Side-chain replacements in a minibinder against a sulfotransferase

The target is a sulfotransferase from Pentapetalae.

Target sequence: MKSSSPSKASRLCANIAENSKEVISMKYKEIISTLPKRDTPYPPYEFCQYKGFWFPFNFLEGIAFLSEVFKADSSDIFLCSFPKTGTNWLKALAFSIMTRSDQRFYGSTKLPQEIVPTMETDYVFNPTILDAHELPLFATHLPYSLLPQSILDSDCKIVYICREPKDTFVSLWHFTKTLEKTVEELKDIRSNPLEQEFEDFCEGKSFCGPFWDHVTTYWKASVDRPNRVFFLTYEDLKSDTLGYVKKLAEFMGKPFSHYEEAQDVPEKIVTRCSFQNLKSLSNLEENKTRSAGLINNSSFFRKGEIGDWKNLLTEDMVKSIDQITQEKFQCLGFDFPHFGTV

Starting binder sequence: GDDDDEEEEDERELAEMLLDVRVNPVRFFQRLLDSDDDDPGIAEALRDEERRAFVRELRRMVREIVEFLRERGIPADEEELLEDLVDINFGFM

Folding the sequences together gives this model.
């Protein structure tokens, strides 16, 4: 019989880590172990289905914990998105809108991902980031139906952004390859081919998937509660950034005054939050050192080009995913000219 | 303080170090997931640099824990502990 006994150091570390965890986390580990799992591995994680949506196993503890304990304040604003849809851009715009007259942030070089915490990760590991001493801006990739109940029951405002599913998949594919390469430096793993990941995405077995269900939960919420849920697409935001900055400001309760419009404040926000300027800000010396040494902040910003899927997806893949998009969205009563078409 | 007080403080310090080891992979994953990267050539080069920085920092944190344990007379090996903590933090099956 092959036996591997953990070292004394490993046992001590595991015991101390376990004793420092919340009791609620232990309850959710047991529940999570019983969930349906994806047949295809997703290194370094297994994907599990939780309440109709697919998540990496290690993120489910945080998601389940958040659903039990998060308490929204009525002034909070939640920036919600399916992954790979312009999350950091939306954070930058919302931050700039909210703080444009706040002297605390004049001349700030802080990046939006440092100021707008992600609930399902940052809250679990750093609850002080949710302290009332910071801006009431939060981010999440949770579908609407899985938002903490205190958010759903409140007057909090929600801004949702999504992106055309072909571009979303391509960006997720590149994310997956980066994870696989990272894990390969630590442990042998098996790589998934593009066609397998594409098929899983189309079946909804992808990070925060199904993509179409995720979008649908927020679209329906935006129709039911238009004063609480603002729905936009990445493509619309890119095509009329200035118009949507003004709409977002009004939705967030901070409309631009006639004086501010005369001083080109909305245009200045658009320029400040451009890809070029965000990338330049991430390259500043102080921002490089503030990343805790793990990740260069400049890597979180890219061009944001529409239509990049054309370099990767075959005609058969395009036909298949566009048909799914057409079928899934046909019954919602909305037309997304960039979705389900070339 | 006495030996009990020192042991409690050491356990608290170790718990803080272990939290850092657990938090950083999750934050790396989340920040990479949130990135707006759509140019494969440029994004690949930047992600490659970030992978190396992540692994380097993870190894640094593990080395710090190993040093802490060795100072307490607990035998520890950097590669063995790294592999065990990776299994714990990433949830490998």
């Amino acid at each position: 019989m092959k036996s591997s006994s953990p070292s004394k150091a490993s046992r001590l570390c595991a015991n101390i880590a376990e004793n420092s965890k919340e009791v609620i986390s232990m309850k959710y580990k047991e529940i999570i172990s019983t969930l349906p799992k994806r047949d295809t591995p997703y290194p370094p994680y297994e994907f599990c289905q939780y309440k109709g949506f697919w998540f990496p196993f290690n993120f489910l503890e945080g998601i389940a914990f958040l659903s039990e304990v998060f308490k929204a304040d009525s002034s909070d604003i939640f920036l919600c998105s399916f992954p790979k849809t312009g999350t950091n851009w939306l954070k930058a715009l919302a931050f700039s809108i909210m703080t444009r007259s706040d002297q605390r942030f004049y001349g700030s070089t802080k990046l939006p991902q440092e100021i707008v915490p992600t609930m399902e990760t940052d809250y679990v590991f750093n609850p002080t980031i949710l302290d009332a001493h910071e801006l009431p801006l939060f981010a999440t990739h949770l579908p609407y139906s899985l938002l903490p109940q205190s958010i759903l029951d409140s007057d909090c405002k929600i801004v949702y952004i999504c992106r055309e599913p072909k571009d979303t998949f391509v960006s997720l594919w590149h994310f997956t390859k980066t994870l696989e390469k990272t894990v390969e430096e630590l442990k042998d793993i098996r790589s998934n081919p593009l066609e397998q990941e594409f098929e899983d995405f189309c079946e909804g077995k992808s990070f925060c998937g199904p993509f179409w269900d995720h979008v649908t939960t927020y679209w329906k919420a935006s129709v039911d509660r238009p004063n609480r849920v603002f729905f936009l697409t990445y493509e619309d935001l890119k095509s009329d950034t200035l118009g949507y900055v003004k709409k977002l400001a009004e939705f967030m309760g901070k409309p631009f005054s006639h004086y501010e419009e005369a001083q080109d404040v909305p245009e200045k926000i658009v320029t400040r939050c451009s890809f070029q300027n965000l990338k330049s800000l991430s390259n500043l010396e102080e921002n490089k050192t503030r990343s805790a040494g793990l990740i260069n902040n400049s890597s979180f910003f890219r061009k944001g080009e529409i239509g990049d899927w054309k370099n990767l997806l075959t005609e058969d893949m395009v036909k298949s995913i566009d048909q799914i998009t057409q079928e899934k969205f046909q019954c919602l009563g909305f037309d997304f000219p960039h979705f389900g078409t070339v | 303080g006495d030996d009990d007080d020192e042991e409690e403080e050491d356990e608290r310090e170790l718990a803080e170090m272990l939290l850092d080891v657990r938090v950083n992979p999750v934050r790396f994953f989340q920040r990479l997931l949130d990135s707006d990267d759509d140019d494969p050539g440029i994004a690949e080069a930047l992600r490659d640099e970030e992978r190396r920085a992540f692994v380097r920092e993870l190894r640094r944190m593990v080395r710090e824990i190993v040093e802490f344990l060795r100072e307490r007379g607990i035998p520890a090996d950097e590669e063995e502990l790294l592999e065990d903590l990776v299994d714990i933090n990433f949830g490998f099956m």

All structures and binding effects described here are predicted by computation, and none is measured in a laboratory.

1. The starting binder serves as the first template, meaning the best design so far, and receives L18->F and M93->N. L18, in helix 1, rests against target C13 and I16, while the terminal M93 lies against target E46. By the model, this candidate is about as likely to bind as the template, which is kept. F18 finds no stable partner, N93 only grazes E46, and binder F92 picks up target I189. The original contacts appear to contribute little.

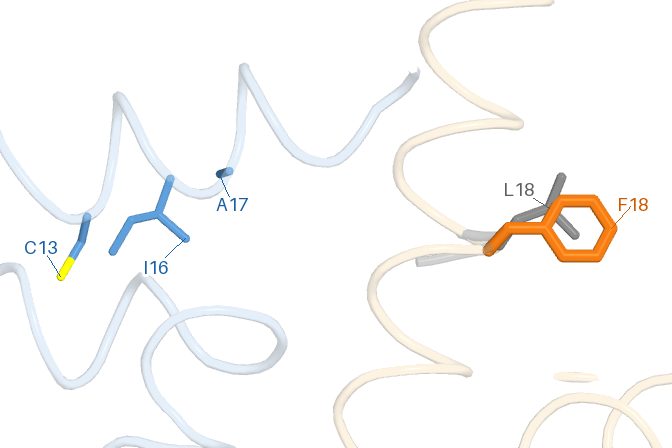
L18->F near target C13, I16 and A17, with the old side chain in gray, the new one in orange and target residues in blue. Each close-up shows one of several predicted models, with close polar atoms joined by dashes; a bond that most other predictions lack is treated as absent in the text.

2. E11->M replaces a helix 1 glutamate that just brushes target I16. The predicted likelihood of binding hardly moves, and the template stands. Methionine makes the same marginal contact, so its hydrophobic side chain probably gains little burial.

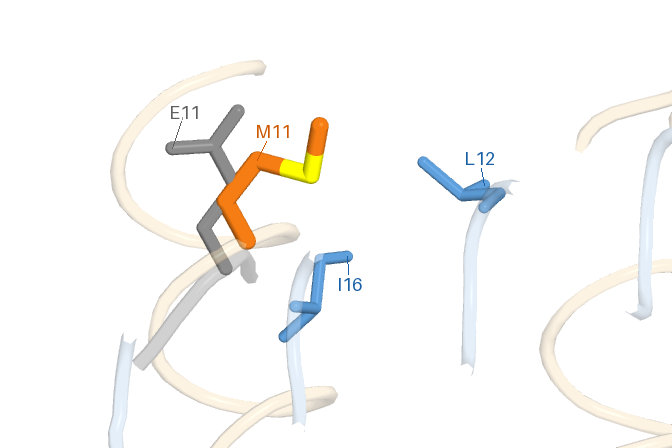
E11->M beside target L12 and I16.

3. Two replacements fall in helix 2, E49->R and L58->F. E49 has no steady partner, and L58 scarcely reaches target L186. The model finds this candidate more likely to bind, and it becomes the template. R49 forms a salt bridge with target E286, while F58 settles against L186, which binder V55 no longer touches. Charge pairing and a larger hydrophobic surface are both plausible causes, but their effects cannot be separated.

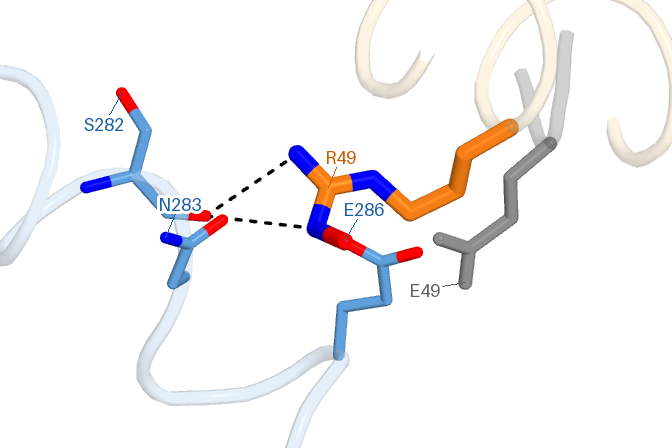
E49->R with target S282, N283 and E286, the old binder superimposed on the new pose.

4. G41->V adds a side chain to a helix 2 position with no lasting target contact. Binding becomes far less likely, by the model, and glycine is retained. The candidate cannot be placed on the target with confidence, so contacts offer no explanation. A branched side chain may crowd this spot or disfavor a backbone shape that glycine permits.

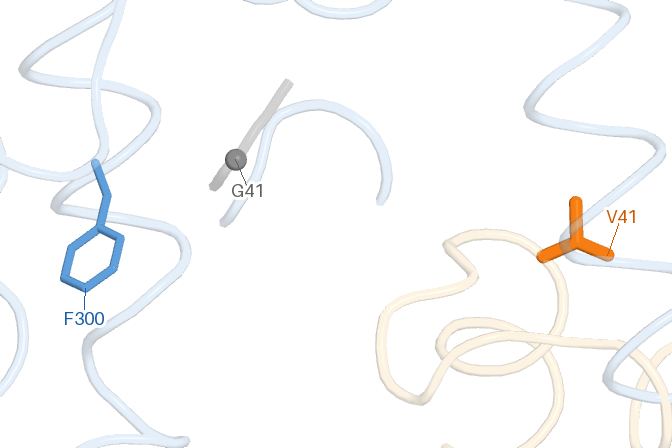
G41->V near target F300, the candidate superimposed on the earlier design's pose.

5. This candidate combines D34->N in helix 1 with E80->Q in helix 3. D34 touches target T87, hydrogen bonds to H141 and, through its backbone, to N88, and forms a salt bridge with K91; E80 has no regular partner. The model rates binding about equally likely, so neither replacement is kept. N34 holds T87 and H141 but loses the other two links, and Q80 skims target S10. New contacts, including a hydrogen bond from binder Q30 to target T118, may offset the lost salt bridge.

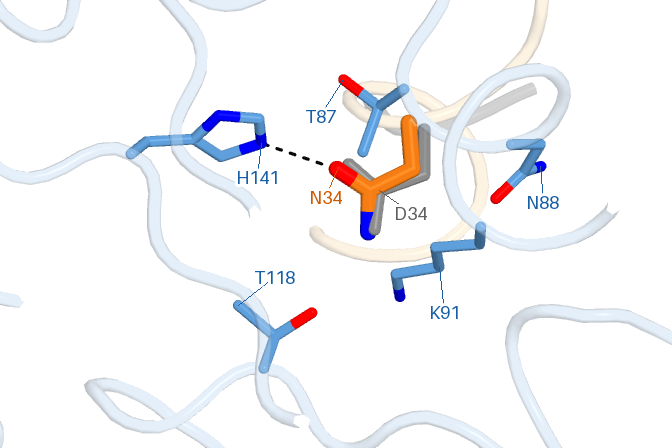
D34->N among target T87, N88, K91, T118 and H141.

6. In the loop after helix 1, S35->D alters a residue whose backbone hydrogen bonds to target K84. The candidate is predicted to be about as likely to bind, leaving the template unchanged. D35 keeps that bond but forms no salt bridge with the lysine, which may be why the added charge brings no benefit.

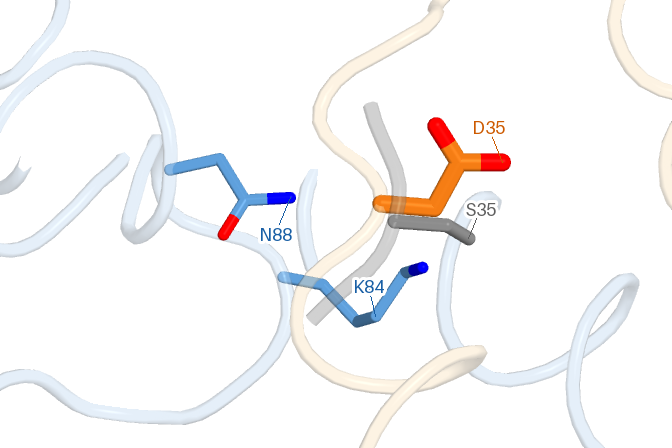
S35->D beside target K84 and N88.

7. P25->A replaces a helix 1 proline that makes no consistent contact with the target. By the model, the result is more likely to bind, and it is carried forward. A25 has no steady partner either, but binder R22, F29 and L33 gain contacts with target F125, F207 and H141, respectively. The benefit is probably indirect: alanine supplies the backbone amide hydrogen that proline lacks, and a more regular helix may present its neighbors better.

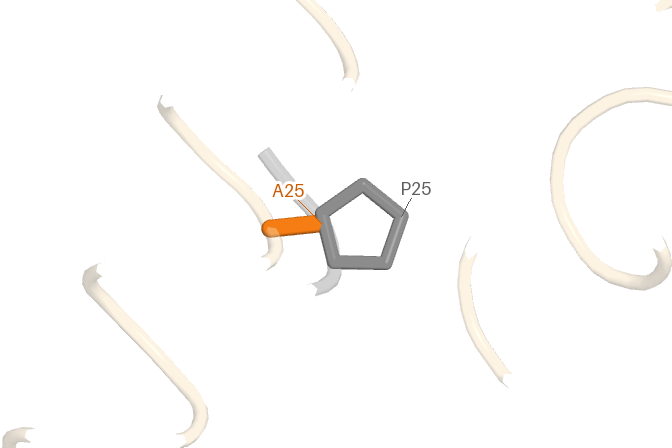
P25->A, with no target residue close enough to be drawn.

8. D48->E lengthens an acidic helix 2 side chain that has no stable partner. The modelled chance of binding stays much the same, as does the template. E48 reaches target K181 to form a salt bridge, but binder R51 also comes near that lysine. Repulsion between those positive charges may cancel the gain.

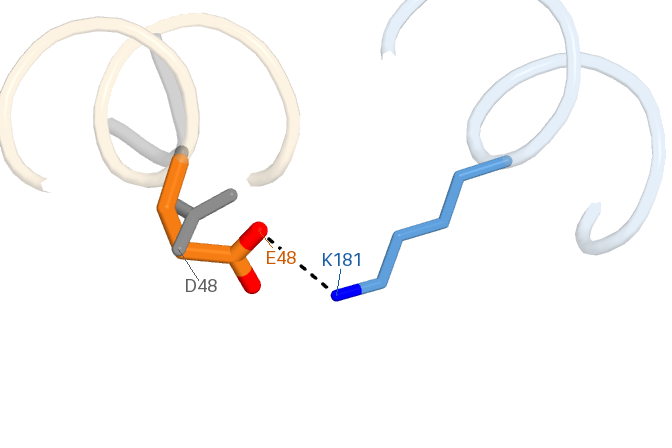
D48->E with target K181.

9. I42->A in helix 2 is paired with I88->Q in helix 3. I42 leans on target F275, whereas I88 is only at the edge of contact with target N58. The model sees binding as neither more nor less likely, and both isoleucines stay. A42 meets target K279, Q88 has no steady contact, and binder D39 gains a salt bridge with K279. Binder R47 meanwhile loses target H174 and T178, suggesting a roughly even exchange.

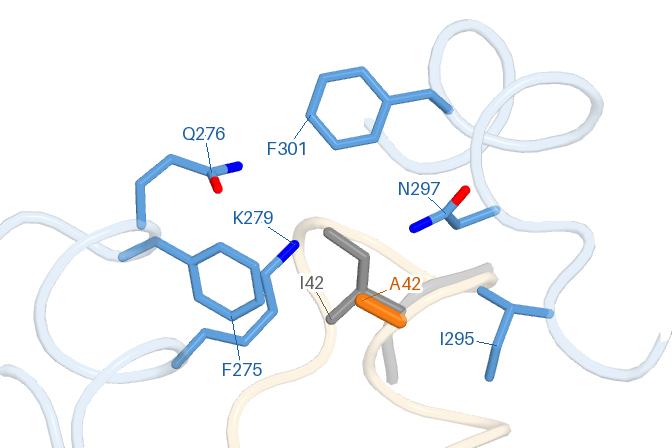
I42->A among target F275, Q276, K279, I295, N297 and F301.

10. S35->I replaces the loop serine, which in this template hydrogen bonds to target K84 through both backbone and side chain. This candidate is more likely to bind, according to the model, and takes over as the template. I35 keeps only the backbone bond, and the binder shifts: its V26, Q30 and L33 gain target N58, T118 and F59, respectively, while some other contacts lapse. Since aspartate made no difference here, isoleucine's branched shape may favor a better loop conformation, though its own contacts do not explain the gain.

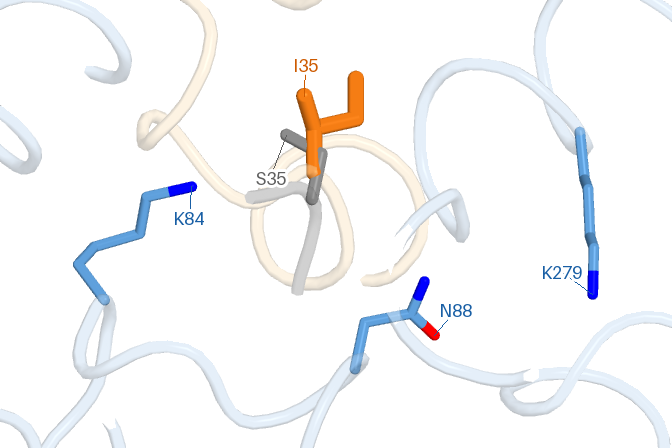
S35->I near target K84, N88 and K279.

11. V26->I enlarges a helix 1 residue nestled against target N58, T121 and F125. Predicted binding is about as likely as before, so valine remains. Isoleucine touches the same residues, suggesting that the site accommodates the extra carbon without profiting from it.

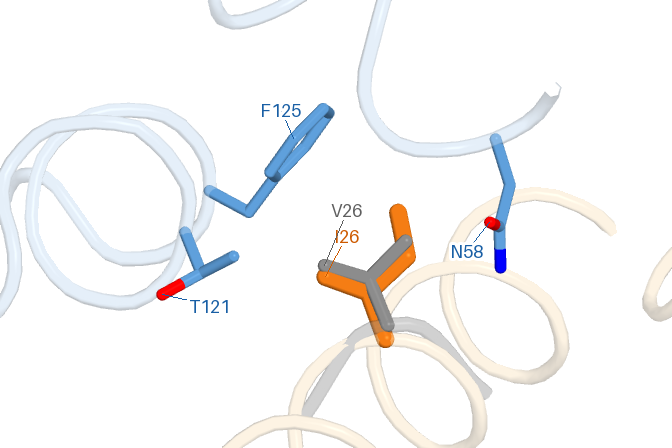
V26->I with target N58, T121 and F125.

12. L33->E in helix 1 comes with D37->T in the following loop. L33 sits against target F59, F175 and F207, with a backbone hydrogen bond to K84; D37 forms a salt bridge with target K84 and a hydrogen bond with S171. The model judges the candidate less likely to bind, and it is set aside. In a shifted pose, E33 keeps the backbone bond but trades the phenylalanines for packing and a hydrogen bond with target H141, while T37 loses both partners. Placing a charge by an aromatic patch, removing the salt bridge, or both could be responsible.

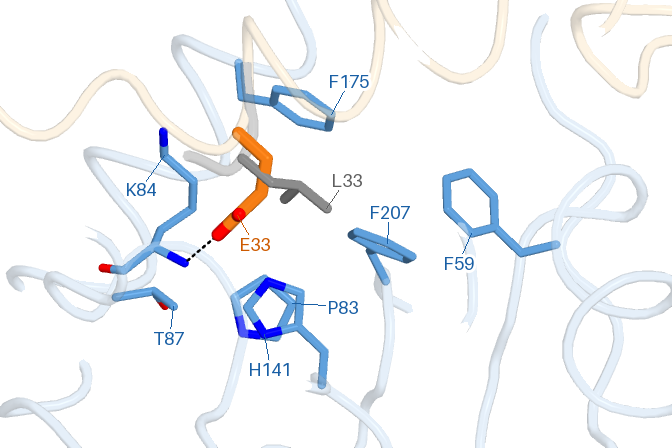
L33->E among target F59, P83, K84, T87, H141, F175 and F207.

13. Near the binder's C terminus, F92->Q replaces a loop residue with no persistent contact in this template. The computed likelihood of binding is essentially unchanged, and the replacement is dropped. Q92 only brushes target P43 and E46, consistent with a peripheral role for the tail.

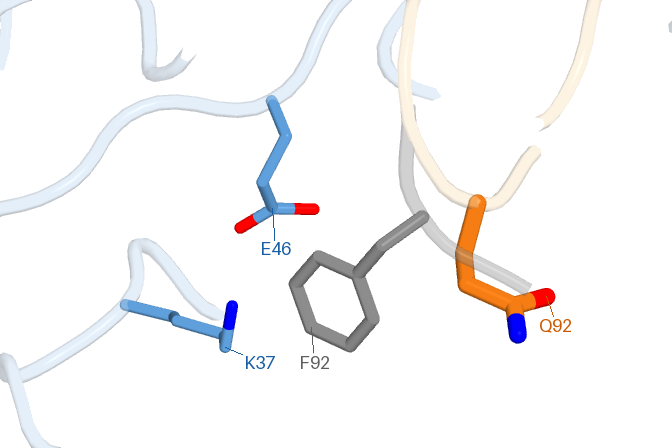
F92->Q near target K37 and E46.

14. E44->V in helix 2 accompanies F92->V in the tail, and neither original residue steadily engages the target. Candidate and template are similarly likely to bind, by the model, so the template is retained. V44 remains unpartnered, V92 meets target I189, and binder D37 loses its salt bridge with target K84. Both positions may be tolerant, or small gains and losses may balance.

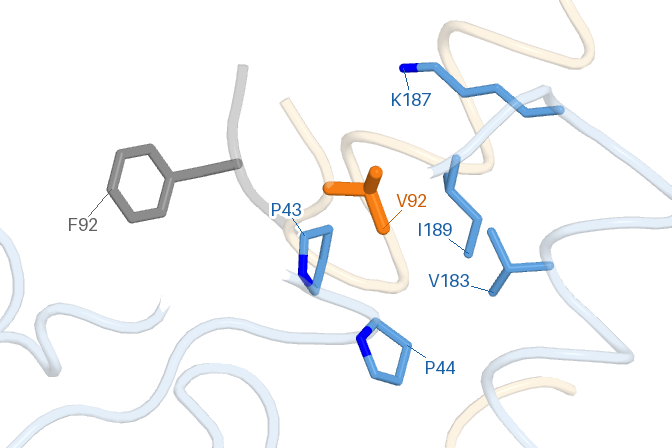
F92->V with target P43, P44, V183, K187 and I189, the old binder superimposed on the new pose.

15. E44->D and L46->P both alter helix 2. E44 lacks a regular partner, while L46 lies against target N277, S280 and L281. The pair leaves the binder less likely to bind in the model and is not adopted. D44 gains no partner, P46 merely grazes target S282, and binder D36 and I42 lose target N277, as binder R49 loses target L284. Proline plausibly removes packing and distorts the helix, although its effect is not isolated from that of D44.

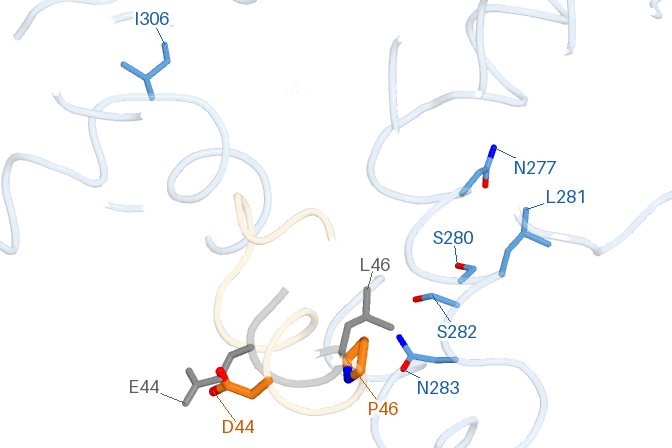
L46->P and E44->D with target N277, S280, L281, S282, N283 and I306.

The best design overall is candidate 10, which carries P25->A, S35->I, E49->R and L58->F. By the model, it is far more likely to bind than the starting binder, and its interface is predicted with confidence.

Final binder sequence: GDDDDEEEEDERELAEMLLDVRVNAVRFFQRLLDIDDDDPGIAEALRDRERRAFVREFRRMVREIVEFLRERGIPADEEELLEDLVDINFGFM

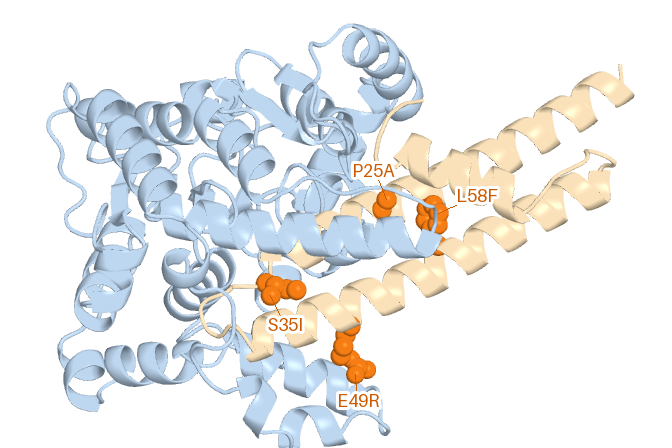
The whole final complex, with the target in pale blue, the binder in pale orange and side chains that differ from the start as orange spheres.

The predictions favor a hydrophobic face on helix 1, where binder F28, F29, L32 and L33 cover a target surface that includes Y45, F59, F175, L179 and F207. Beside it, binder position 26 accepts valine or isoleucine, alanine is preferred to proline at 25, and isoleucine to serine or aspartate at 35. Polar contacts border this face: binder Q30 bonds to target T118 and T121, binder D36 to the backbone of target N88 and W89, and binder D37 to target K84 and S171. The charge on binder D34 appears dispensable.

On helix 2, the favored design keeps leucine at 46 against target N277, S280 and L281. It combines arginine at 49, which in the final pose pairs with target E285, and phenylalanine at 58, against target L186. The replacements tried at binder positions 11, 18, 48, 92 and 93 bring no predicted gain. The predictions argue most strongly against valine in place of binder G41, and also against two pairs: glutamate at 33 with threonine at 37, and proline at 46 with aspartate at 44.